# Mutating a nanobody against an HNH nuclease domain protein

The target is an HNH nuclease domain-containing protein from Bdellovibrionales, and the sequence used here may be just one domain of it. The modelled binding site is mostly helical, with a few loop residues alongside.

Target sequence: MTLHQQLIELRKKEKRITSEILNKLQQMEDMRAYLQMGHNSLFDYLVRGLGYSEATAYQRQACVRLAKEVPEIKQKIDQGSLTLSAVTTAFKHLRKKPVAEKRKVLKSMENKSSREVKAMFLEPTPIIKIKKTEYVDKVHLRLELTHEQHEKLERLKALKSHKHNVEILLMDLIEKELKSYESAQTKSSKPNKSKEFGATRSKNPRQISKRLRNDVLISADYKCQYPGCESNHFLQIDHIHPVRFGGDQRRNNLQVLCSAHNLHKG

Starting nanobody (VHH): EVQLVESGGGVVQPGGSLRLSCAASGFTFEESFMAWYRQAAGIERELIASIDPFDDTYYVDSVKGRFTISRDNSENTMYLQMNSLRAEDTGLYYCARYNPRRREPDYWGQGTLVTVSS

In silico complex, binder last:
């Protein structure tokens, strides 16, 4: 038997052992059997109990987790049309996506090289990175834009023929948007109740008027009202007494929560 | 270089809430085991919550049901939502990267102070 033939046989054994390990790890996950062994997660068991590197443990558990949602990938791994590496890449990029999207993308990944799979998930450059530097009398902000975002900015500058400076354009847009929200409140600066009719309790119990929304936000000083939070980002209007339990659209049943606390309450 | 920076500590009344943040850099955050530790006066740092790369969590009994650990891999940030705070929750709160082979943290933040008092 040639050295080549010996390595082929060893590789076949390695694949079989790997498949058996994944099956047993699925059972460990399903039964949460690692808890009785003193591990607080399957990942901890893989690294501390079995001695895998963190990278290998991640790969194994990613495959297990994705196979719970899309069981057909197990057969495709056995057939060789999907690799462990491809499945791991899919898990990283798809973990918060609906199962139907996961299945569709995994099918499109079949029989692709690792390079081709990674290319499927390449994003244009990153997250707009905002750097904020505060001084006594001013704040510096720095933004990075994609080429597409820059083209949109240049188009807007051209449409606003008197705005040749990005700073002036941005300040005008900010002031205009703020005045839109604040003018609804200014109209209510005479007496005090925001428009309860805007809640339209009989038509859409979850719909609130723009005026009422602005009143609630201004009263909260544009901050999350969850105790201790005070975040001023991604603010949402929340019903203190939920509509599904008979809560109404009146101002005294509304509060401001950031997205994180609105989800947490919910 | 590994860096862990906590924020969100402060003074709060009993029954109140705080949210701690830990900004991480210098390592592959999404594949890392992360933890929150607490140190009260005269006591060693104690593990209070941990989260692995697959969002499996652990809580010590004294905070279970009141505290929620979470992570945002796109922001390389770990969070600790602390609700129904008690006087005994007062202490320095540390973000840590846990090394599962050594069974101990290998990197620590500087800590953020939480004071629960009326």

Residues are numbered sequentially along each chain, without an antibody numbering scheme. Every structure and binding outcome here is a prediction, with no measurement behind it. Each step makes a mutation in the parent, meaning the best design so far, and is compared with that parent.

## Step 1: Arg103Lys

The nanobody's Arg103, in CDR3, becomes lysine. The starting design cannot be placed reliably on the target, so its contacts are unknown. The predicted effect is neutral, and the parent stays. Lys103 lies against the target's Arg48, suggesting that this swap leaves an awkward pairing of positive charges unresolved.

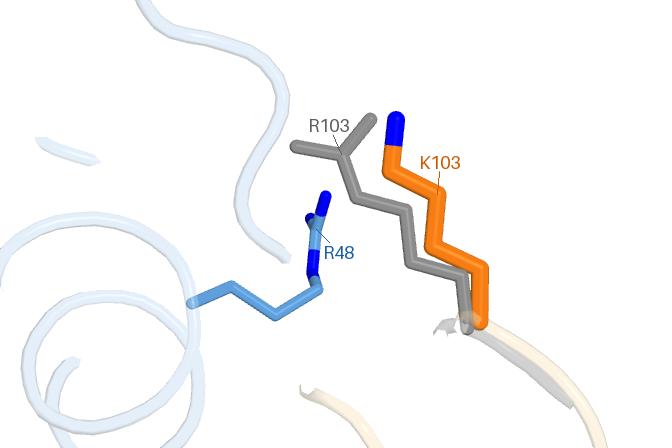
Arg103Lys beside target Arg48, with the old binder laid onto the new pose, the old side chain gray, the new one orange and the target residue blue. Throughout, dashed lines are the polar contacts of just the one model drawn; the text counts only contacts that most of the models share.

## Step 2: Asp52Leu

In CDR2, leucine replaces Asp52, an acidic residue with no known partner yet. The result is a predicted loss. The variant has no dependable binding position either, so contacts cannot explain the drop.

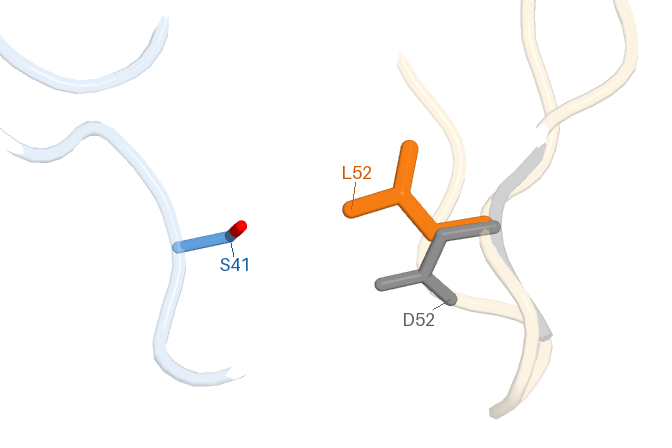
Asp52Leu near target Ser41, with the old binder laid onto the new pose.

## Step 3: Pro53Tyr

Next door, the compact ring of Pro53, whose contacts are also unknown, gives way to a large aromatic. The predicted effect is negative. Placement remains uncertain, though proline's restricted backbone may help shape CDR2.

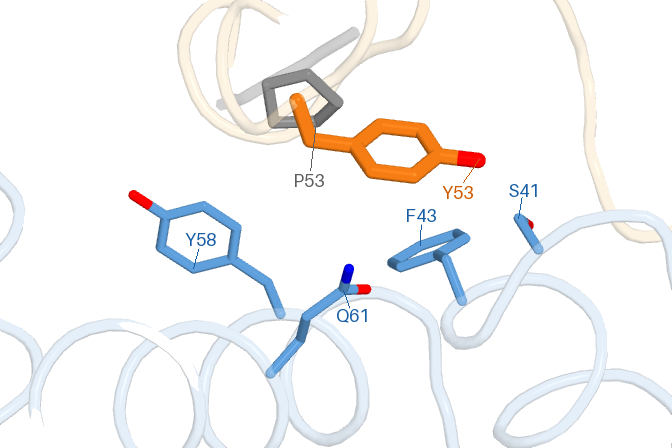
Pro53Tyr with target Ser41, Phe43, Tyr58 and Gln61, the old binder overlaid on the new pose.

## Step 4: Arg101Phe

Phenylalanine replaces the charged, flexible Arg101 in CDR3, again with no parent contacts to go on. A predicted loss follows, and the modelled complex is too uncertain to say why.

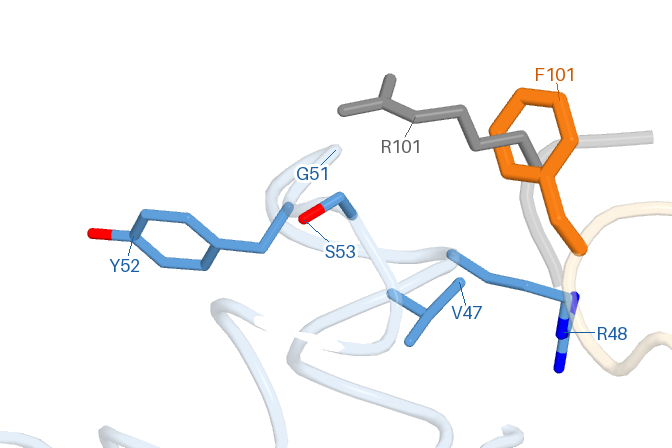
Arg101Phe with target Val47, Arg48, Gly51, Tyr52 and Ser53.

## Step 5: Phe54Trp

Phe54 of CDR2, its partners still unresolved, grows into tryptophan. This has a negative predicted effect. The larger ring system may be harder to accommodate, but there is no trustworthy structure to confirm it.

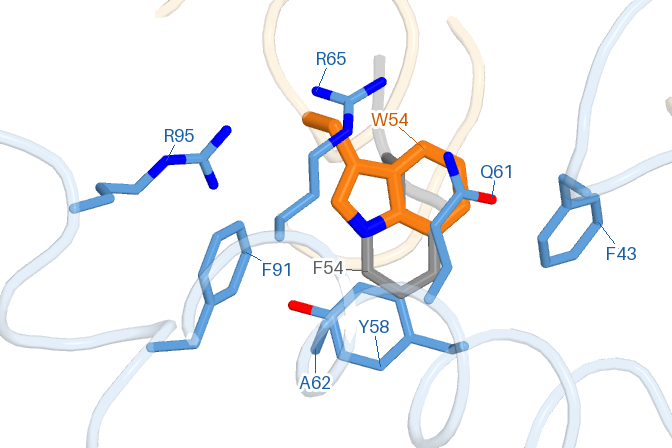
Phe54Trp among target Phe43, Tyr58, Gln61, Ala62, Arg65, Phe91 and Arg95.

## Step 6: Phe54Tyr

The same phenylalanine becomes tyrosine, adding only a hydroxyl. The prediction is a loss, so the starting design remains the parent. This variant also lacks a reliable placement, but the two results together suggest that position 54 prefers a plain phenyl ring to a larger, more polar aromatic.

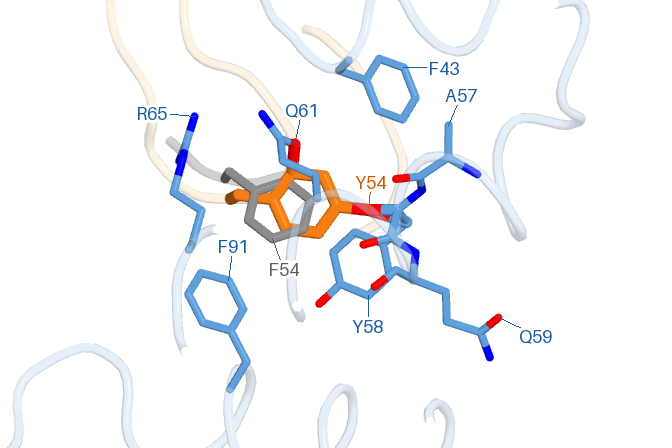
Phe54Tyr among target residues including Phe43, Tyr58, Gln61, Arg65 and Phe91.

## Step 7: Arg103Glu

Glutamate reverses the charge of Arg103 in CDR3, whose own contacts are undefined. The predicted effect is positive, and this variant becomes the parent.

The nanobody now has a credible position on the target, with Glu103 resting against the target's Arg48 in a salt bridge. Since lysine makes no real difference here, the likely benefit lies in replacing a positive side chain with one compatible with that arginine.

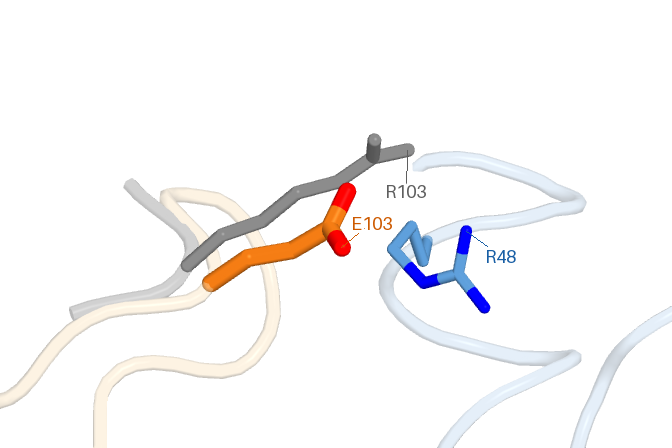
Arg103Glu beside target Arg48, with the old binder laid onto the new pose.

## Step 8: Pro100Val

Pro100 in CDR3, which touches the target's Val47 and Glu54, becomes valine. The predicted gain is large, and the mutation is carried forward.

Val100 keeps both contacts, adds the target's Phe43, Asp44 and Arg48, and makes a backbone hydrogen bond to Glu54. Proline has no backbone NH to donate, whereas valine does, and valine's branched side chain suits the nonpolar Phe43 and Val47. Both features plausibly contribute.

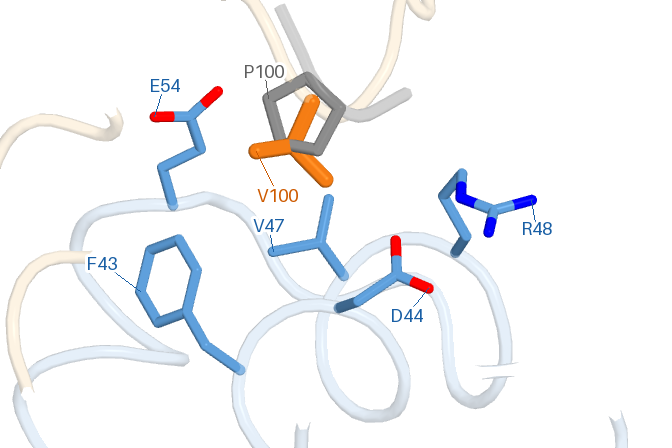
Pro100Val with target Phe43, Asp44, Val47, Arg48 and Glu54.

## Step 9: Val100Phe

Phenylalanine now replaces Val100, which nestles among the target's Phe43, Asp44, Val47, Arg48 and Glu54. The predicted effect is strongly negative, and valine stays. The variant no longer settles into a reliable position. Phenylalanine is hydrophobic and has a backbone NH too, so its bulk is the likely problem.

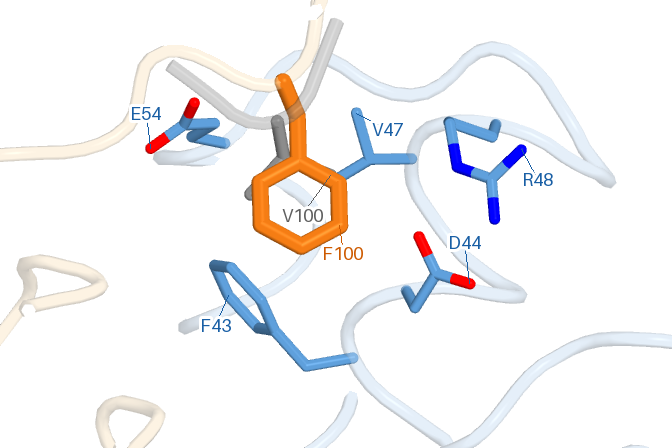
Val100Phe laid onto the earlier design's pose, with target Phe43, Asp44, Val47, Arg48 and Glu54.

## Step 10: Asp52Gln

In the parent, Asp52 of CDR2 hydrogen bonds to the target's Ser41. Changing it to the longer, neutral glutamine brings a large predicted loss, so aspartate is retained.

Gln52 hydrogen bonds to both Asn40 and Ser41, but contacts disappear elsewhere. The nanobody's Glu31 and Phe33 lose their packing against the target's Lys92 and Phe43, respectively, and Pro53 loses its backbone hydrogen bond to target Arg95. The longer side chain may gain its local bond by displacing its neighbours.

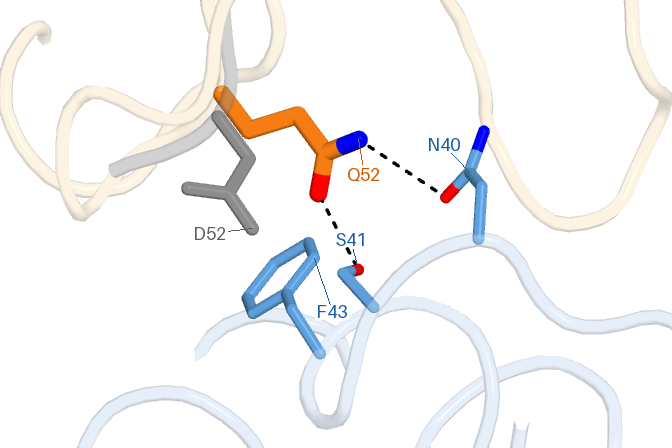
Asp52Gln with target Asn40, Ser41 and Phe43.

## Step 11: Pro53Asn

Asparagine replaces Pro53, which sits against the target's Phe43 and Tyr58 while its backbone hydrogen bonds to Arg95. The predicted loss is large, and the parent is unchanged.

No dependable complex emerges for this variant. With tyrosine also unfavorable here, the position probably needs proline's combination of a small nonpolar surface and a constrained backbone.

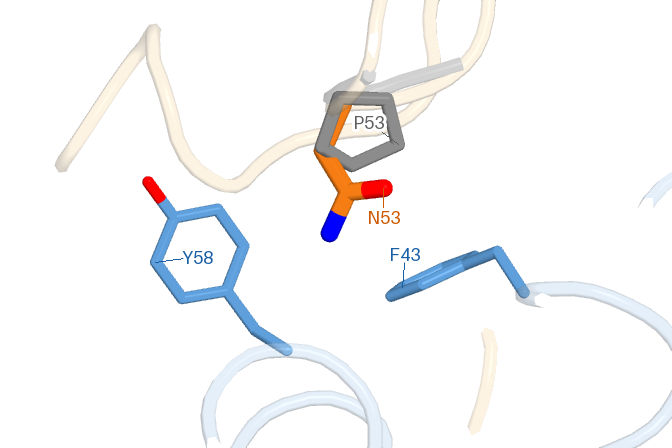
Pro53Asn laid onto the earlier design's pose, with target Phe43 and Tyr58.

## Step 12: Phe33Thr

Phe33 in CDR1 leans on the target's Phe43, and the mutation shrinks it to threonine. This gives a predicted gain, and Thr33 joins the parent.

Threonine only grazes Phe43, the nanobody shifts, and its Val100 loses contact with target Arg48. These reduced contacts do not explain the gain. Perhaps removing the ring lets the rest of the interface sit more comfortably.

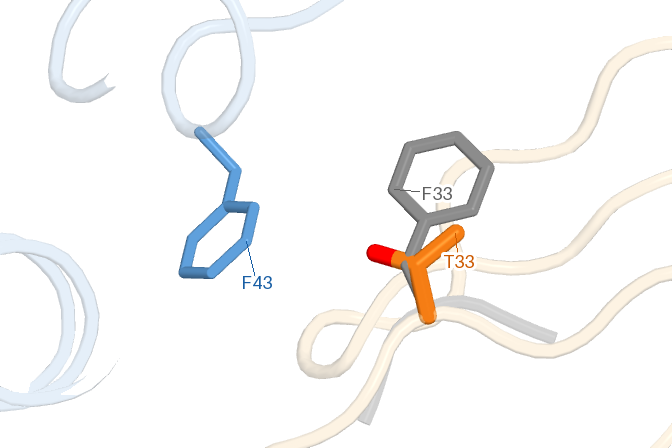
Phe33Thr beside target Phe43.

## Step 13: Glu103Trp

Tryptophan takes the place of Glu103, the salt-bridge partner of the target's Arg48. The predicted effect is negative, so glutamate remains. Trp103 contacts target Asp44 and Arg48 as the nanobody moves, but this packing apparently cannot make up for the lost polar interaction.

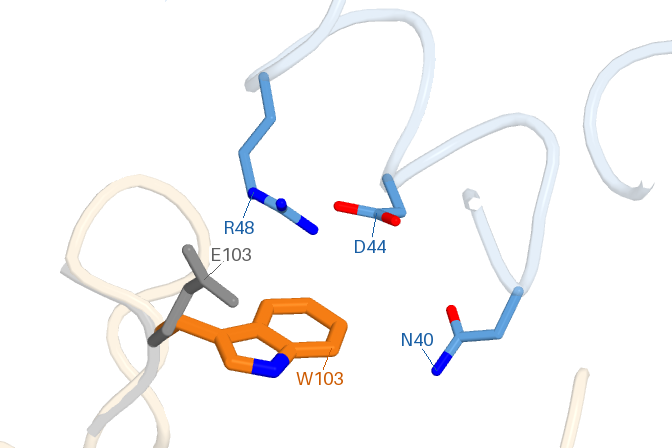
Glu103Trp with target Asn40, Asp44 and Arg48, the old binder overlaid on the new pose.

## Step 14: Glu31Asp

Glu31 in CDR1 lies along the target's Tyr58 and Lys92, forming a salt bridge with the lysine. Shortening it to aspartate produces a predicted loss, and the mutation is dropped.

Asp31 keeps the salt bridge but loses the packing against both residues, and the binding position shifts. Charge alone seems insufficient: glutamate's extra methylene probably supplies useful reach and contact surface.

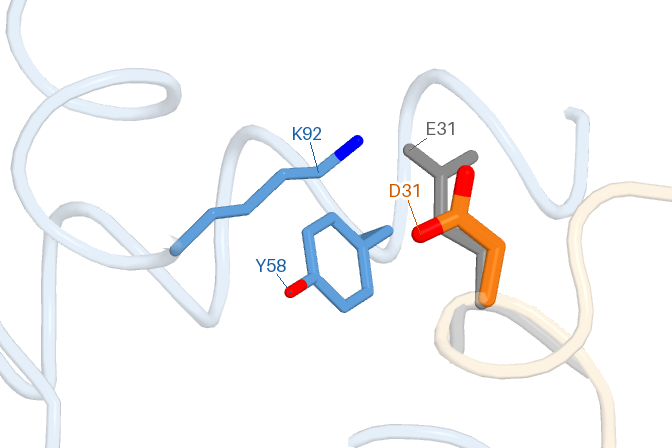
Glu31Asp with target Tyr58 and Lys92, the old binder overlaid on the new pose.

## Step 15: Glu103Gln

Glu103, still paired with the target's Arg48, becomes glutamine, similar in shape but uncharged. The prediction is essentially unchanged, and the parent keeps glutamate.

Although the nanobody shifts, Gln103 still lies against Arg48 and hydrogen bonds to it. The salt bridge therefore looks dispensable. Across the variants tried here, what seems to count is a hydrogen bond acceptor without a positive charge.

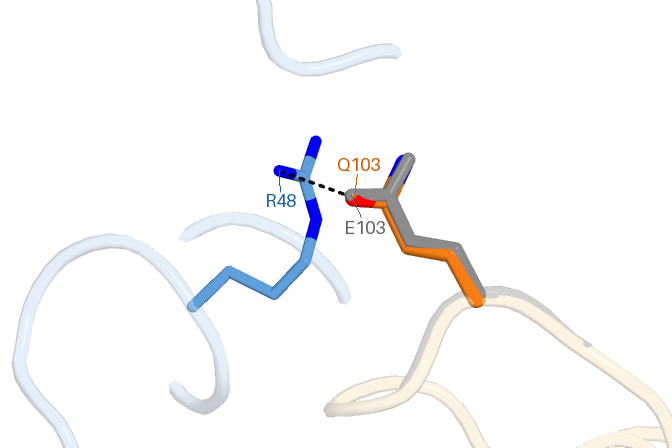
Glu103Gln beside target Arg48, with the old binder laid onto the new pose.

## Step 16: Glu30Lys

Glu30 in CDR1 touches the target's Lys92 and forms a salt bridge with it. Lysine reverses that charge. The predicted effect is strongly negative, and Glu30 stays.

Lys30 still touches Lys92, but the salt bridge is gone. Attraction has probably turned into repulsion, which a new backbone hydrogen bond between the nanobody's Phe54 and the target's Arg65 does not offset.

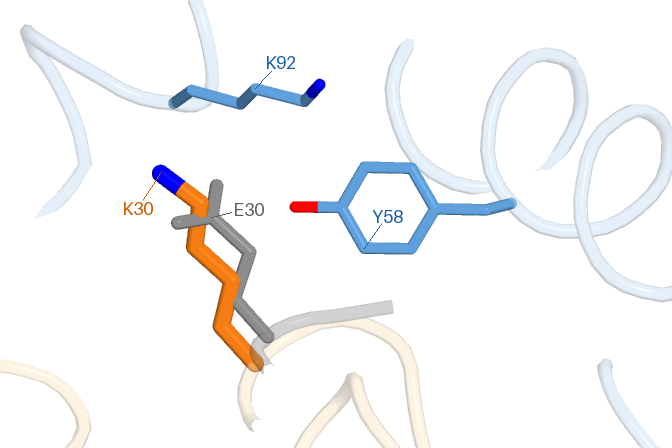
Glu30Lys with target Tyr58 and Lys92.

## The resulting design: Phe33Thr + Pro100Val + Arg103Glu

The best design of the series carries Phe33Thr + Pro100Val + Arg103Glu. It shows a large predicted gain over the start, and its interface is modelled with confidence.

Final sequence: EVQLVESGGGVVQPGGSLRLSCAASGFTFEESTMAWYRQAAGIERELIASIDPFDDTYYVDSVKGRFTISRDNSENTMYLQMNSLRAEDTGLYYCARYNVRREEPDYWGQGTLVTVSS

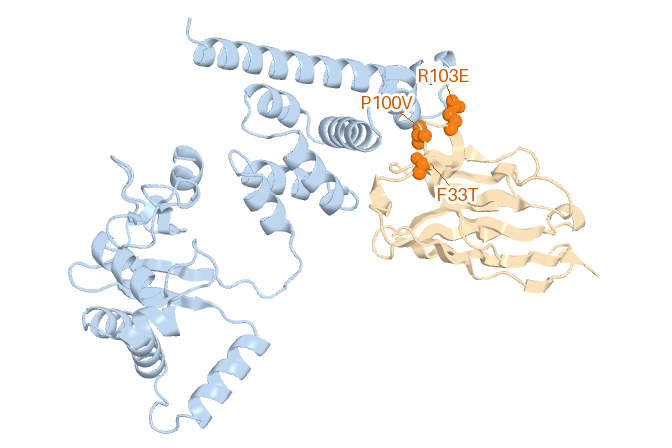
The whole final complex, with the target pale blue, the nanobody pale orange and the side chains that differ from the start as orange spheres.

## What this target wants from a binder

The predictions favor compact nonpolar contacts around the target's Phe43 and Tyr58, together with acidic or polar partners for its basic residues.

In CDR1, that means glutamates at 30 and 31 facing target Lys92, with length apparently mattering at 31. At 33, the smaller threonine is preferred to phenylalanine.

In CDR2, the predictions favor the short Asp52 against target Ser41 and the rigid Pro53 against Phe43 and Tyr58. The plain ring of Phe54 contacts those same aromatics plus target Gln61, Ala62, Arg65 and Phe91. The nanobody's Asp55 and Asp56 form salt bridges with target Arg95 and Arg65, respectively, though no mutation tests them.

In CDR3, valine is favored at 100, where it meets target Phe43 and Val47 and makes a backbone hydrogen bond to Glu54. Arg101 hydrogen bonds to the target backbone at Gly51 and Tyr52, and either glutamate or glutamine at 103 suits target Arg48.

The predictions argue against positive charge at 30 or 103, shortening 31, and putting leucine or glutamine at 52. They also disfavor trading Pro53 for tyrosine or asparagine, enlarging Phe54, and placing bulky aromatics at 100, 101 or 103.